A methionine on one of the helices of HrpB1, a type III secretion system apparatus protein from Burkholderia cepacia, lies where both helices of a 70-residue minibinder come against the target. Every structure and effect described here is computed, with each outcome decided by modelling of the interface and none by experiment.

Target sequence: MEYTQCGGDVVKALIEVVTVGLQRNRIAESEAVLAAVRVLRPKIKALETFDAWIALKRGQFRDAARMLRTVEAEQSPLPLSKALLACCLFAIGDPGWSITANEVIEENADADAVSLVRMLSGQPKPTDDAQEGDAAPTIAQADLSQFHYLRA

Starting binder sequence: SEEEEEEDEEEKKTIAKAISEHSKALKKDVKRMREMGVSEEYIEEYVLMKIEKFLTLIDIYLLVIKYRKQ

Predicted starting complex, target first:
């Protein structure tokens, strides 16, 4: 049995480890896990988004943007990758960032990606009726201990 | 300088508004999960995961804003 036949759930779990590592600013550890994922699934192009995320965390915004444009051109990019591209373009002063940001908002495929690009605009979309009013009934609050934590 | 103070205040307002929207969306998610009978342990893990992802997005925002100004 070749290692490339490793179950998809294991690879998915390792990708989640990369994600958590980058979220916790563990860049070198995340690179190591990413390298292992790449050995197991060398054809996953979306892994280049993680390379760009690492470059972004290192302040290499031009390099990160280049990587993210390559991902977009070769396959359907993930919503997060478009949001990261908008961030990199914003950082280097490229006016194309707003076009990319609007694409993220219009696709509305990932609330976190939308929130990120709206922060770049200086105006997270308010709770007015633009797009959220179309979607779901307003079901009010989670009344759990986590809200008590937030109130503290 | 006064211009730097105004930009810092706009950044804080932007973050505060994003936190408010994230919190509202998270409250709706939790309420739906409870109505579906999802266990409290799973709900807690979901909430922590969403908060960590959101904080990472704020970190990225601050990084690029700082770079843009410099």
């Amino acid at each position: 049995m070749e290692y490339t036949q490793c179950g998809g759930d294991v690879v998915k779990a390792l990708i989640e480890v990369v994600t958590v590592g980058l979220q916790r600013n563990r860049i070198a550890e995340s690179e190591a896990v990413l390298a292992a994922v790449r050995v197991l699934r060398p054809k996953i192009k979306a892994l280049e988004t993680f390379d760009a995320w690492i470059a972004l965390k290192r302040g290499q915004f031009r390099d990160a943007a280049r990587m993210l444009r390559t991902v977009e051109a070769e396959q359907s990019p993930l919503p997060l990758s478009k949001a990261l591209l908008a961030c990199c373009l914003f950082a280097i002063g490229d006016p194309g960032w707003s076009i990319t940001a609007n694409e993220v908002i219009e696709e509305n495929a990932d609330a976190d990606a939308v929130s990120l690009v709206r922060m770049l605009s200086g105006q997270p979309k308010p709770t007015d009726d633009a797009q959220e009013g179309d979607a779901a009934p307003t079901i009010a609050q989670a009344d759990l201990s986590q809200f008590h934590y937030l109130r503290a | 300088s006064e211009e730097e103070e105004e930009e810092d205040e706009e950044e804080k307002k932007t973050i505060a508004k994003a936190i408010s929207e994230h919190s509202k969306a998270l409250k709706k998610d939790v309420k739906r999960m409870r109505e579906m009978g999802v266990s409290e342990e799973y709900i807690e893990e979901y909430v922590l995961m969403k908060i960590e992802k959101f904080l990472t997005l704020i970190d990225i925002y601050l990084l690029v804003i700082k770079y843009r100004k410099q």

That methionine is the target's Met119. The binder's first helix covers it with Thr14 and Ala18, and the second with Ile58 and Tyr61. The second helix also lays Leu57, Ile60, Leu63 and Val64 along a hydrophobic surface that includes the target's Leu56, Phe61, Cys87, Phe90 and Leu116. At the margins, binder Lys50, Glu52 and Asp59 form salt bridges with target Asp112, Arg24 and Lys57, respectively.

The first variant, K27V+E40R, changes a residue in each binder helix, neither in steady contact with the target. Predicted affinity decreases sharply, and the binder can no longer be placed with confidence. No lost contact explains this, though valine's poor helix propensity or the charge reversal could disturb the binder itself.

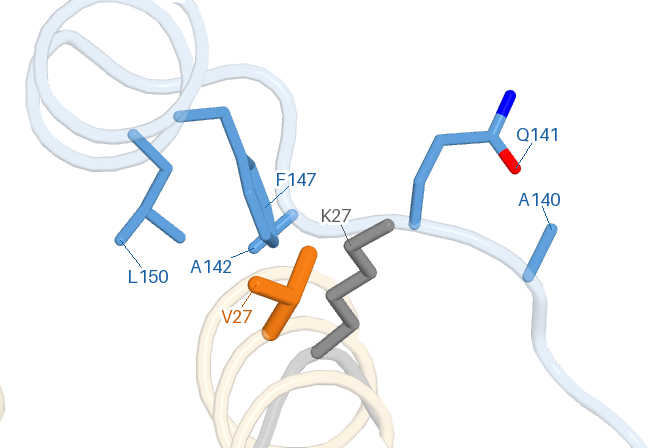
K27V laid onto the earlier pose near target Gln141, Phe147 and Leu150, with the old side chain gray, the new one orange and target residues blue. Here and below, any dashes link polar atoms that lie close in one sampled model; the text counts only contacts that most of the models share.

K27M+E40Q replaces the same two noncontacting residues with uncharged ones that suit a helix. This is predicted to weaken binding. Neither new side chain settles on the target, but the pose shifts and binder Lys50 loses its salt bridge to target Asp112, so the cost seems indirect.

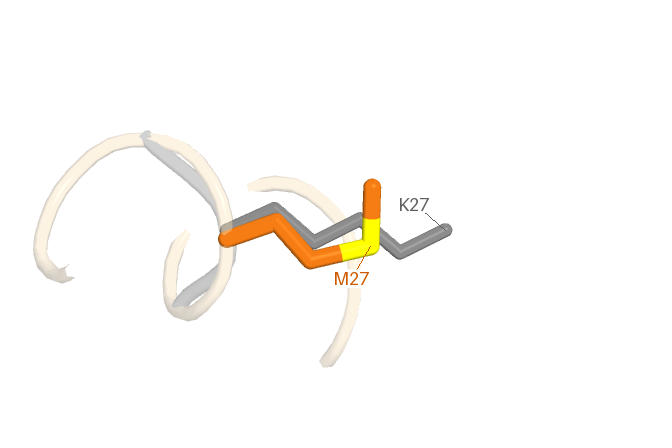
K27M, with the old binder laid onto the new pose and no target residue close enough to draw.

L63Y alters a second-helix leucine that rests against the target's Leu56, Lys57 and Phe61. Predicted affinity is lower. The tyrosine keeps those neighbors and even adds a hydrogen bond to the backbone of Lys57, but the binder moves, suggesting that the ring is accommodated at the expense of the surrounding fit.

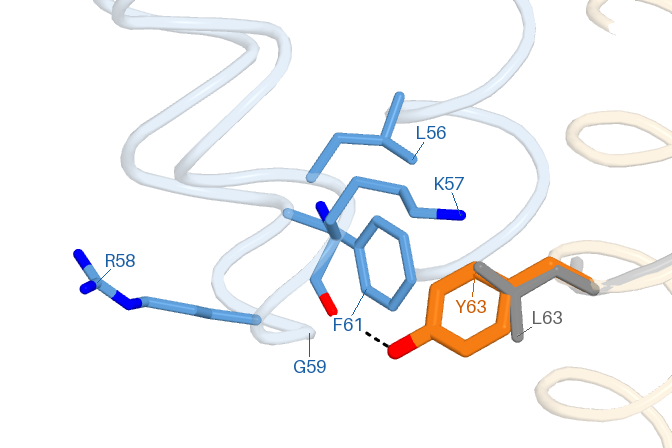
L63Y beside target Leu56, Lys57 and Phe61, with the old binder laid onto the new pose.

Near the binder's C-terminus, K69R exchanges a lysine that has no lasting hold on the target. Predicted affinity is essentially unchanged. The pose shifts, but the arginine retains the charge and finds no partner either.

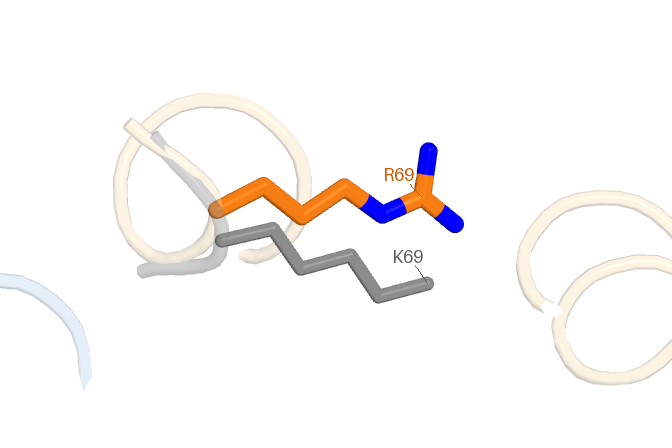
K69R, with no target residue near enough to show.

K17E reverses the charge of a first-helix lysine lying against Pro124 in a target loop. It makes no appreciable difference to predicted affinity. Glutamate reaches the same proline in a shifted pose, so this contact probably uses the side chain's aliphatic stem more than its charged tip.

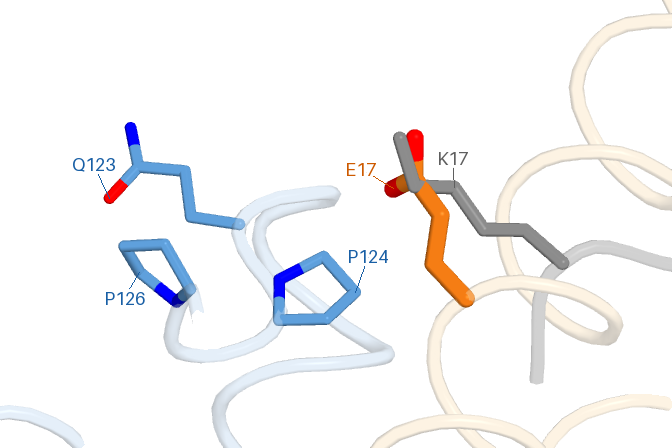
K17E next to target Gln123, Pro124 and Pro126.

K53G+Y67K changes both a lysine that grazes target Asp112 and a tyrosine that sits on target Phe61 and Ala91. The pair is predicted to destabilize the complex severely, and no reliable pose emerges. Glycine could loosen the main binding helix, while lysine gives up an aromatic surface, but this variant alone cannot separate the two.

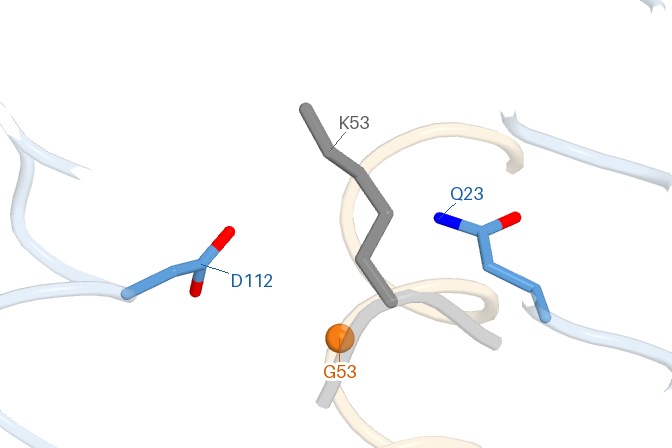
K53G laid onto the earlier pose, with target Gln23 and Asp112.

T14S takes a methyl group from the binder threonine that leans on target Met119. Predicted affinity decreases. In the shifted pose, serine forms a hydrogen bond to the methionine's backbone in place of that packing, which suggests that nonpolar contact is worth more here.

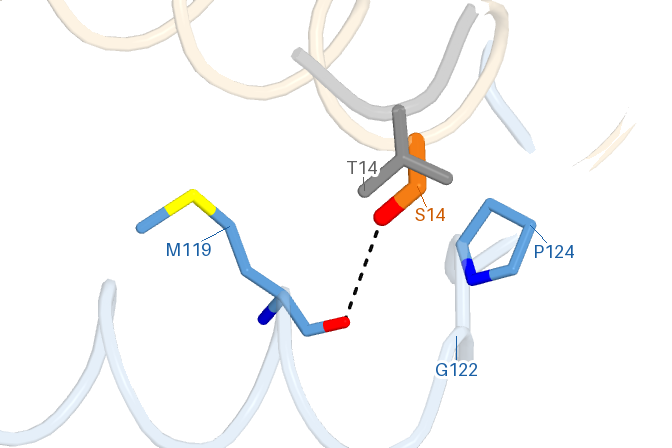
T14S alongside target Met119, Gly122 and Pro124.

Y67K now appears alone, again replacing the ring that covers target Phe61 and Ala91. Predicted affinity holds about level. The lysine lies against the same residues, although the pose shifts and binder Leu63 slips off target Leu56 and Phe61. The earlier large loss therefore probably came from K53G, alone or in combination.

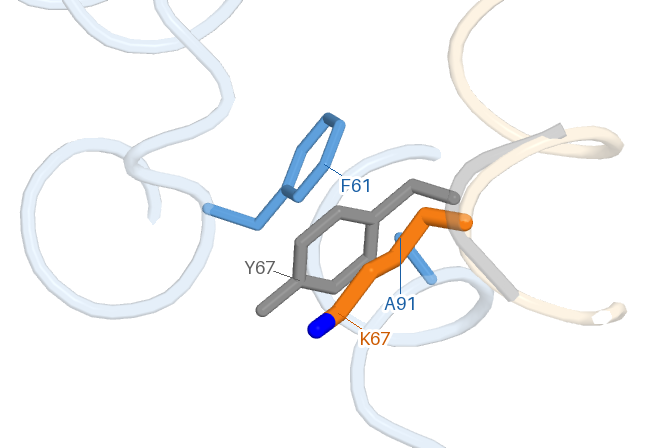
Y67K against target Phe61 and Ala91, with the old binder laid onto the new pose.

E52Y+F54Y replaces the binder glutamate paired with target Arg24, together with a phenylalanine that only brushes target Ser115. Predicted affinity is far lower, with no trustworthy placement of the binder. Tyrosine cannot sustain the salt bridge, and a hydroxyl at position 54 may disturb local packing; either could be responsible.

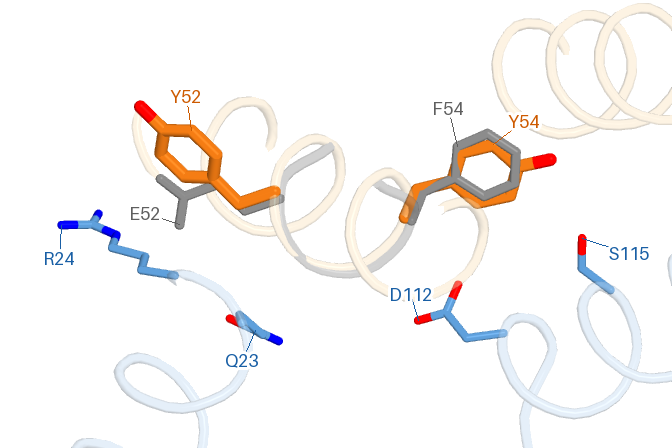
E52Y+F54Y laid onto the earlier pose, with target Gln23, Arg24, Asp112 and Ser115.

T56D+I65L changes a binder threonine lying against target Gln23 and Trp53, and an isoleucine against target Phe90. Predicted affinity increases, and this becomes the best design so far, with both substitutions carried forward. Asp56 leaves Trp53, keeps Gln23 and forms a salt bridge with target Lys57, while Leu65 stays on Phe90. As the pose shifts, binder Asp59 gives up its own bridge to Lys57 and Ile58 leaves Met119. Aspartate at 56 may be the better-placed partner for the lysine, but leucine also suits a helix better than isoleucine, so the credit cannot be divided.

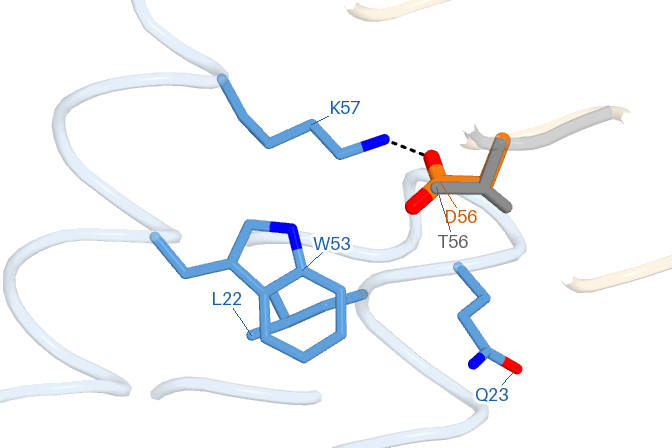
T56D among target Leu22, Gln23, Trp53 and Lys57, with the old binder laid onto the new pose.

On this background, E10Y+F54W puts large aromatics in place of a glutamate with no steady target contact and the phenylalanine skimming target Ser115. The variant is predicted to weaken binding greatly, and its pose is uncertain. Both variants that enlarge Phe54 fare this way, hinting at limited room, although each carries a second substitution.

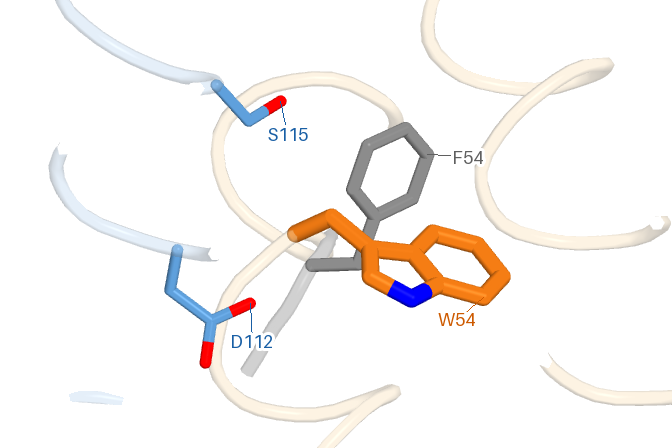
F54W laid onto the earlier pose, near target Asp112 and Ser115.

T14I returns to the binder threonine on target Met119. It is predicted to stabilize the complex and is kept, joining T56D+I65L in the best design so far. Isoleucine packs against Met119 and extends to target Gly122, while binder Leu63 loses touch with target Lys57 as the pose adjusts. The order of serine, threonine and isoleucine suggests that this spot rewards added nonpolar surface.

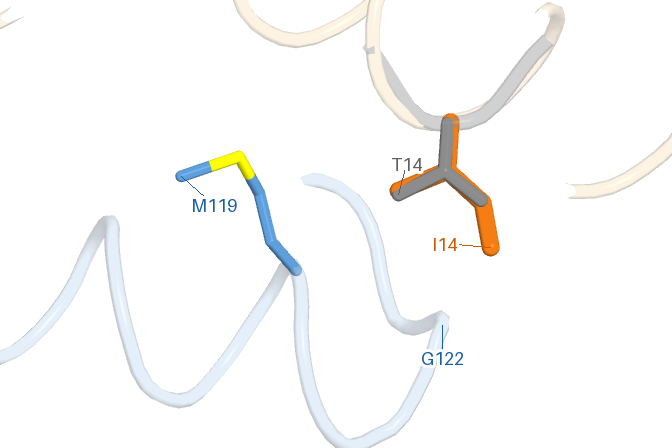
T14I with target Met119 and Gly122, the old binder laid onto the new pose.

K69R is tried on the updated binder, where Lys69 still makes no steady contact. Predicted affinity stays much the same. Arginine again remains unpaired, and a shift that returns binder Leu63 to target Lys57 brings no evident benefit.

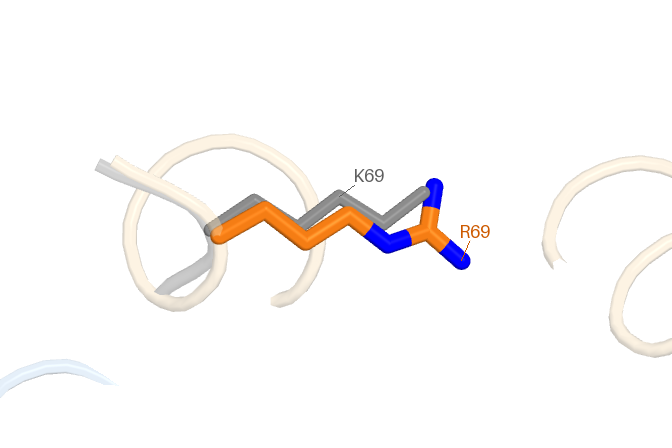
K69R, with the old binder laid onto the new pose and no target residue in range.

Y61R replaces the binder tyrosine that spans target Met119 and Leu120. Predicted affinity decreases steeply. Arginine still touches Met119 and hydrogen-bonds to its backbone, and binder Leu63 regains target Lys57 in the shifted pose, but the contact with Leu120 is gone. A flexible, charged side chain is probably a poor substitute for a flat ring on this hydrophobic patch.

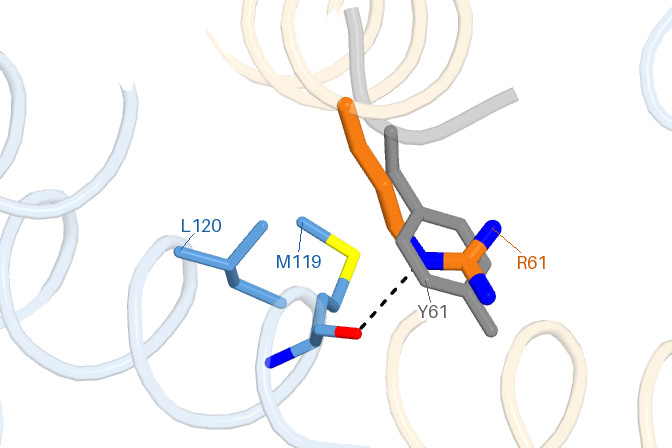
Y61R beside target Met119 and Leu120, with the old binder laid onto the new pose.

K17E+K69R combines changes to the binder lysine on target Pro124 and the free lysine near the C-terminus. As with each alone, predicted affinity barely moves. Glu17 now only grazes the proline and Arg69 has no partner, so neither position appears to contribute much.

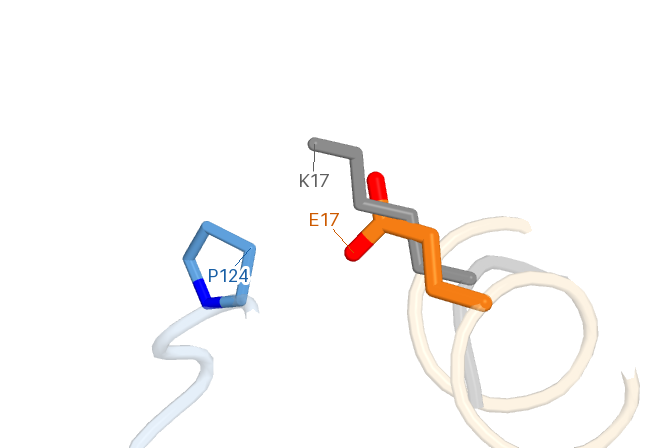
K17E near target Pro124.

L63Y+R68K alters the binder leucine on target Leu56 and Phe61, along with the arginine resting on target Phe90. Predicted affinity is much lower. The binder adopts a different pose in which neither new residue holds the target. Tyrosine at 63 was already unfavorable, and losing arginine's flat guanidinium group near Phe90 may add to the damage, though R68K is never tested alone.

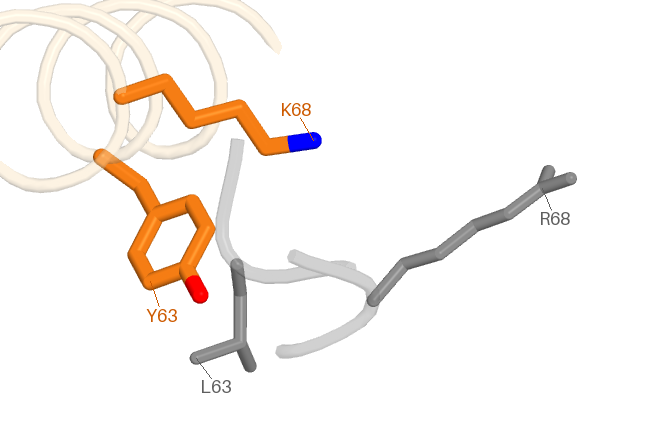
L63Y+R68K, with the old binder laid onto the new pose and no target residue close enough to draw.

E3A+D56I changes a noncontacting glutamate near the binder's N-terminus and the aspartate that touches target Gln23 and pairs with Lys57. The result is predicted to destabilize the complex substantially. Ile56 packs against target Thr19, Gln23 and Trp53, and in the shifted pose binder Leu55 reaches target Phe147, while Asp59 and Leu63 return to Lys57. However, binder Glu52 loses target Arg24, and Leu63 and Val64 both leave target Phe61. The aspartate may hold the helix in a favorable position, although a contribution from E3A cannot be excluded.

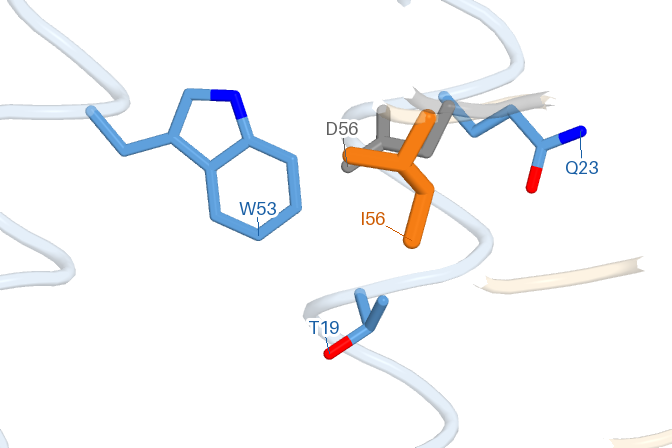
D56I among target Thr19, Gln23 and Trp53, with the old binder laid onto the new pose.

The best design overall carries T14I+T56D+I65L. Its predicted affinity is far higher than that of the starting design, and its interface is modelled with confidence.

Final binder sequence: SEEEEEEDEEEKKIIAKAISEHSKALKKDVKRMREMGVSEEYIEEYVLMKIEKFLDLIDIYLLVLKYRKQ

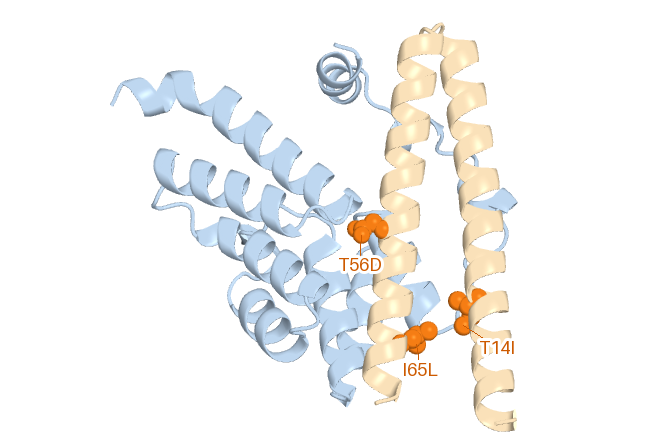
The whole final complex, with the target pale blue, the binder pale orange and the side chains that differ from the start as orange spheres.

For this target, the predictions favor hydrophobic cover around Met119, with isoleucine at binder position 14 and a ring at 61 that also reaches target Leu120. They favor leucine over tyrosine at 63, against target Leu56 and Phe61. Binder Leu57, Ile60, Val64 and Leu65 complete the nonpolar face, with Arg68 on target Phe90, though none of these is varied alone.

Around that face, the favored design matches charges: binder Asp56 with target Lys57, Glu52 with Arg24, and Lys50 and Lys53 with Asp112. Its model also places binder Glu41 and Glu45 on target Arg151, and Tyr46 and Met49 on target Phe147, contacts that no substitution probes. Binder positions 17, 67 and 69 tolerate the changes tried.

The predictions argue against trading hydrophobic fit for a backbone hydrogen bond, as happens at binder positions 14 and 61. Less certainly, since these come paired with other changes, they disfavor glycine at 53, larger rings at 54 and removal of the acids at 52 or 56. Even Lys27 and Glu40, which have no steady hold on the target, are predicted to weaken binding in both joint replacements tried.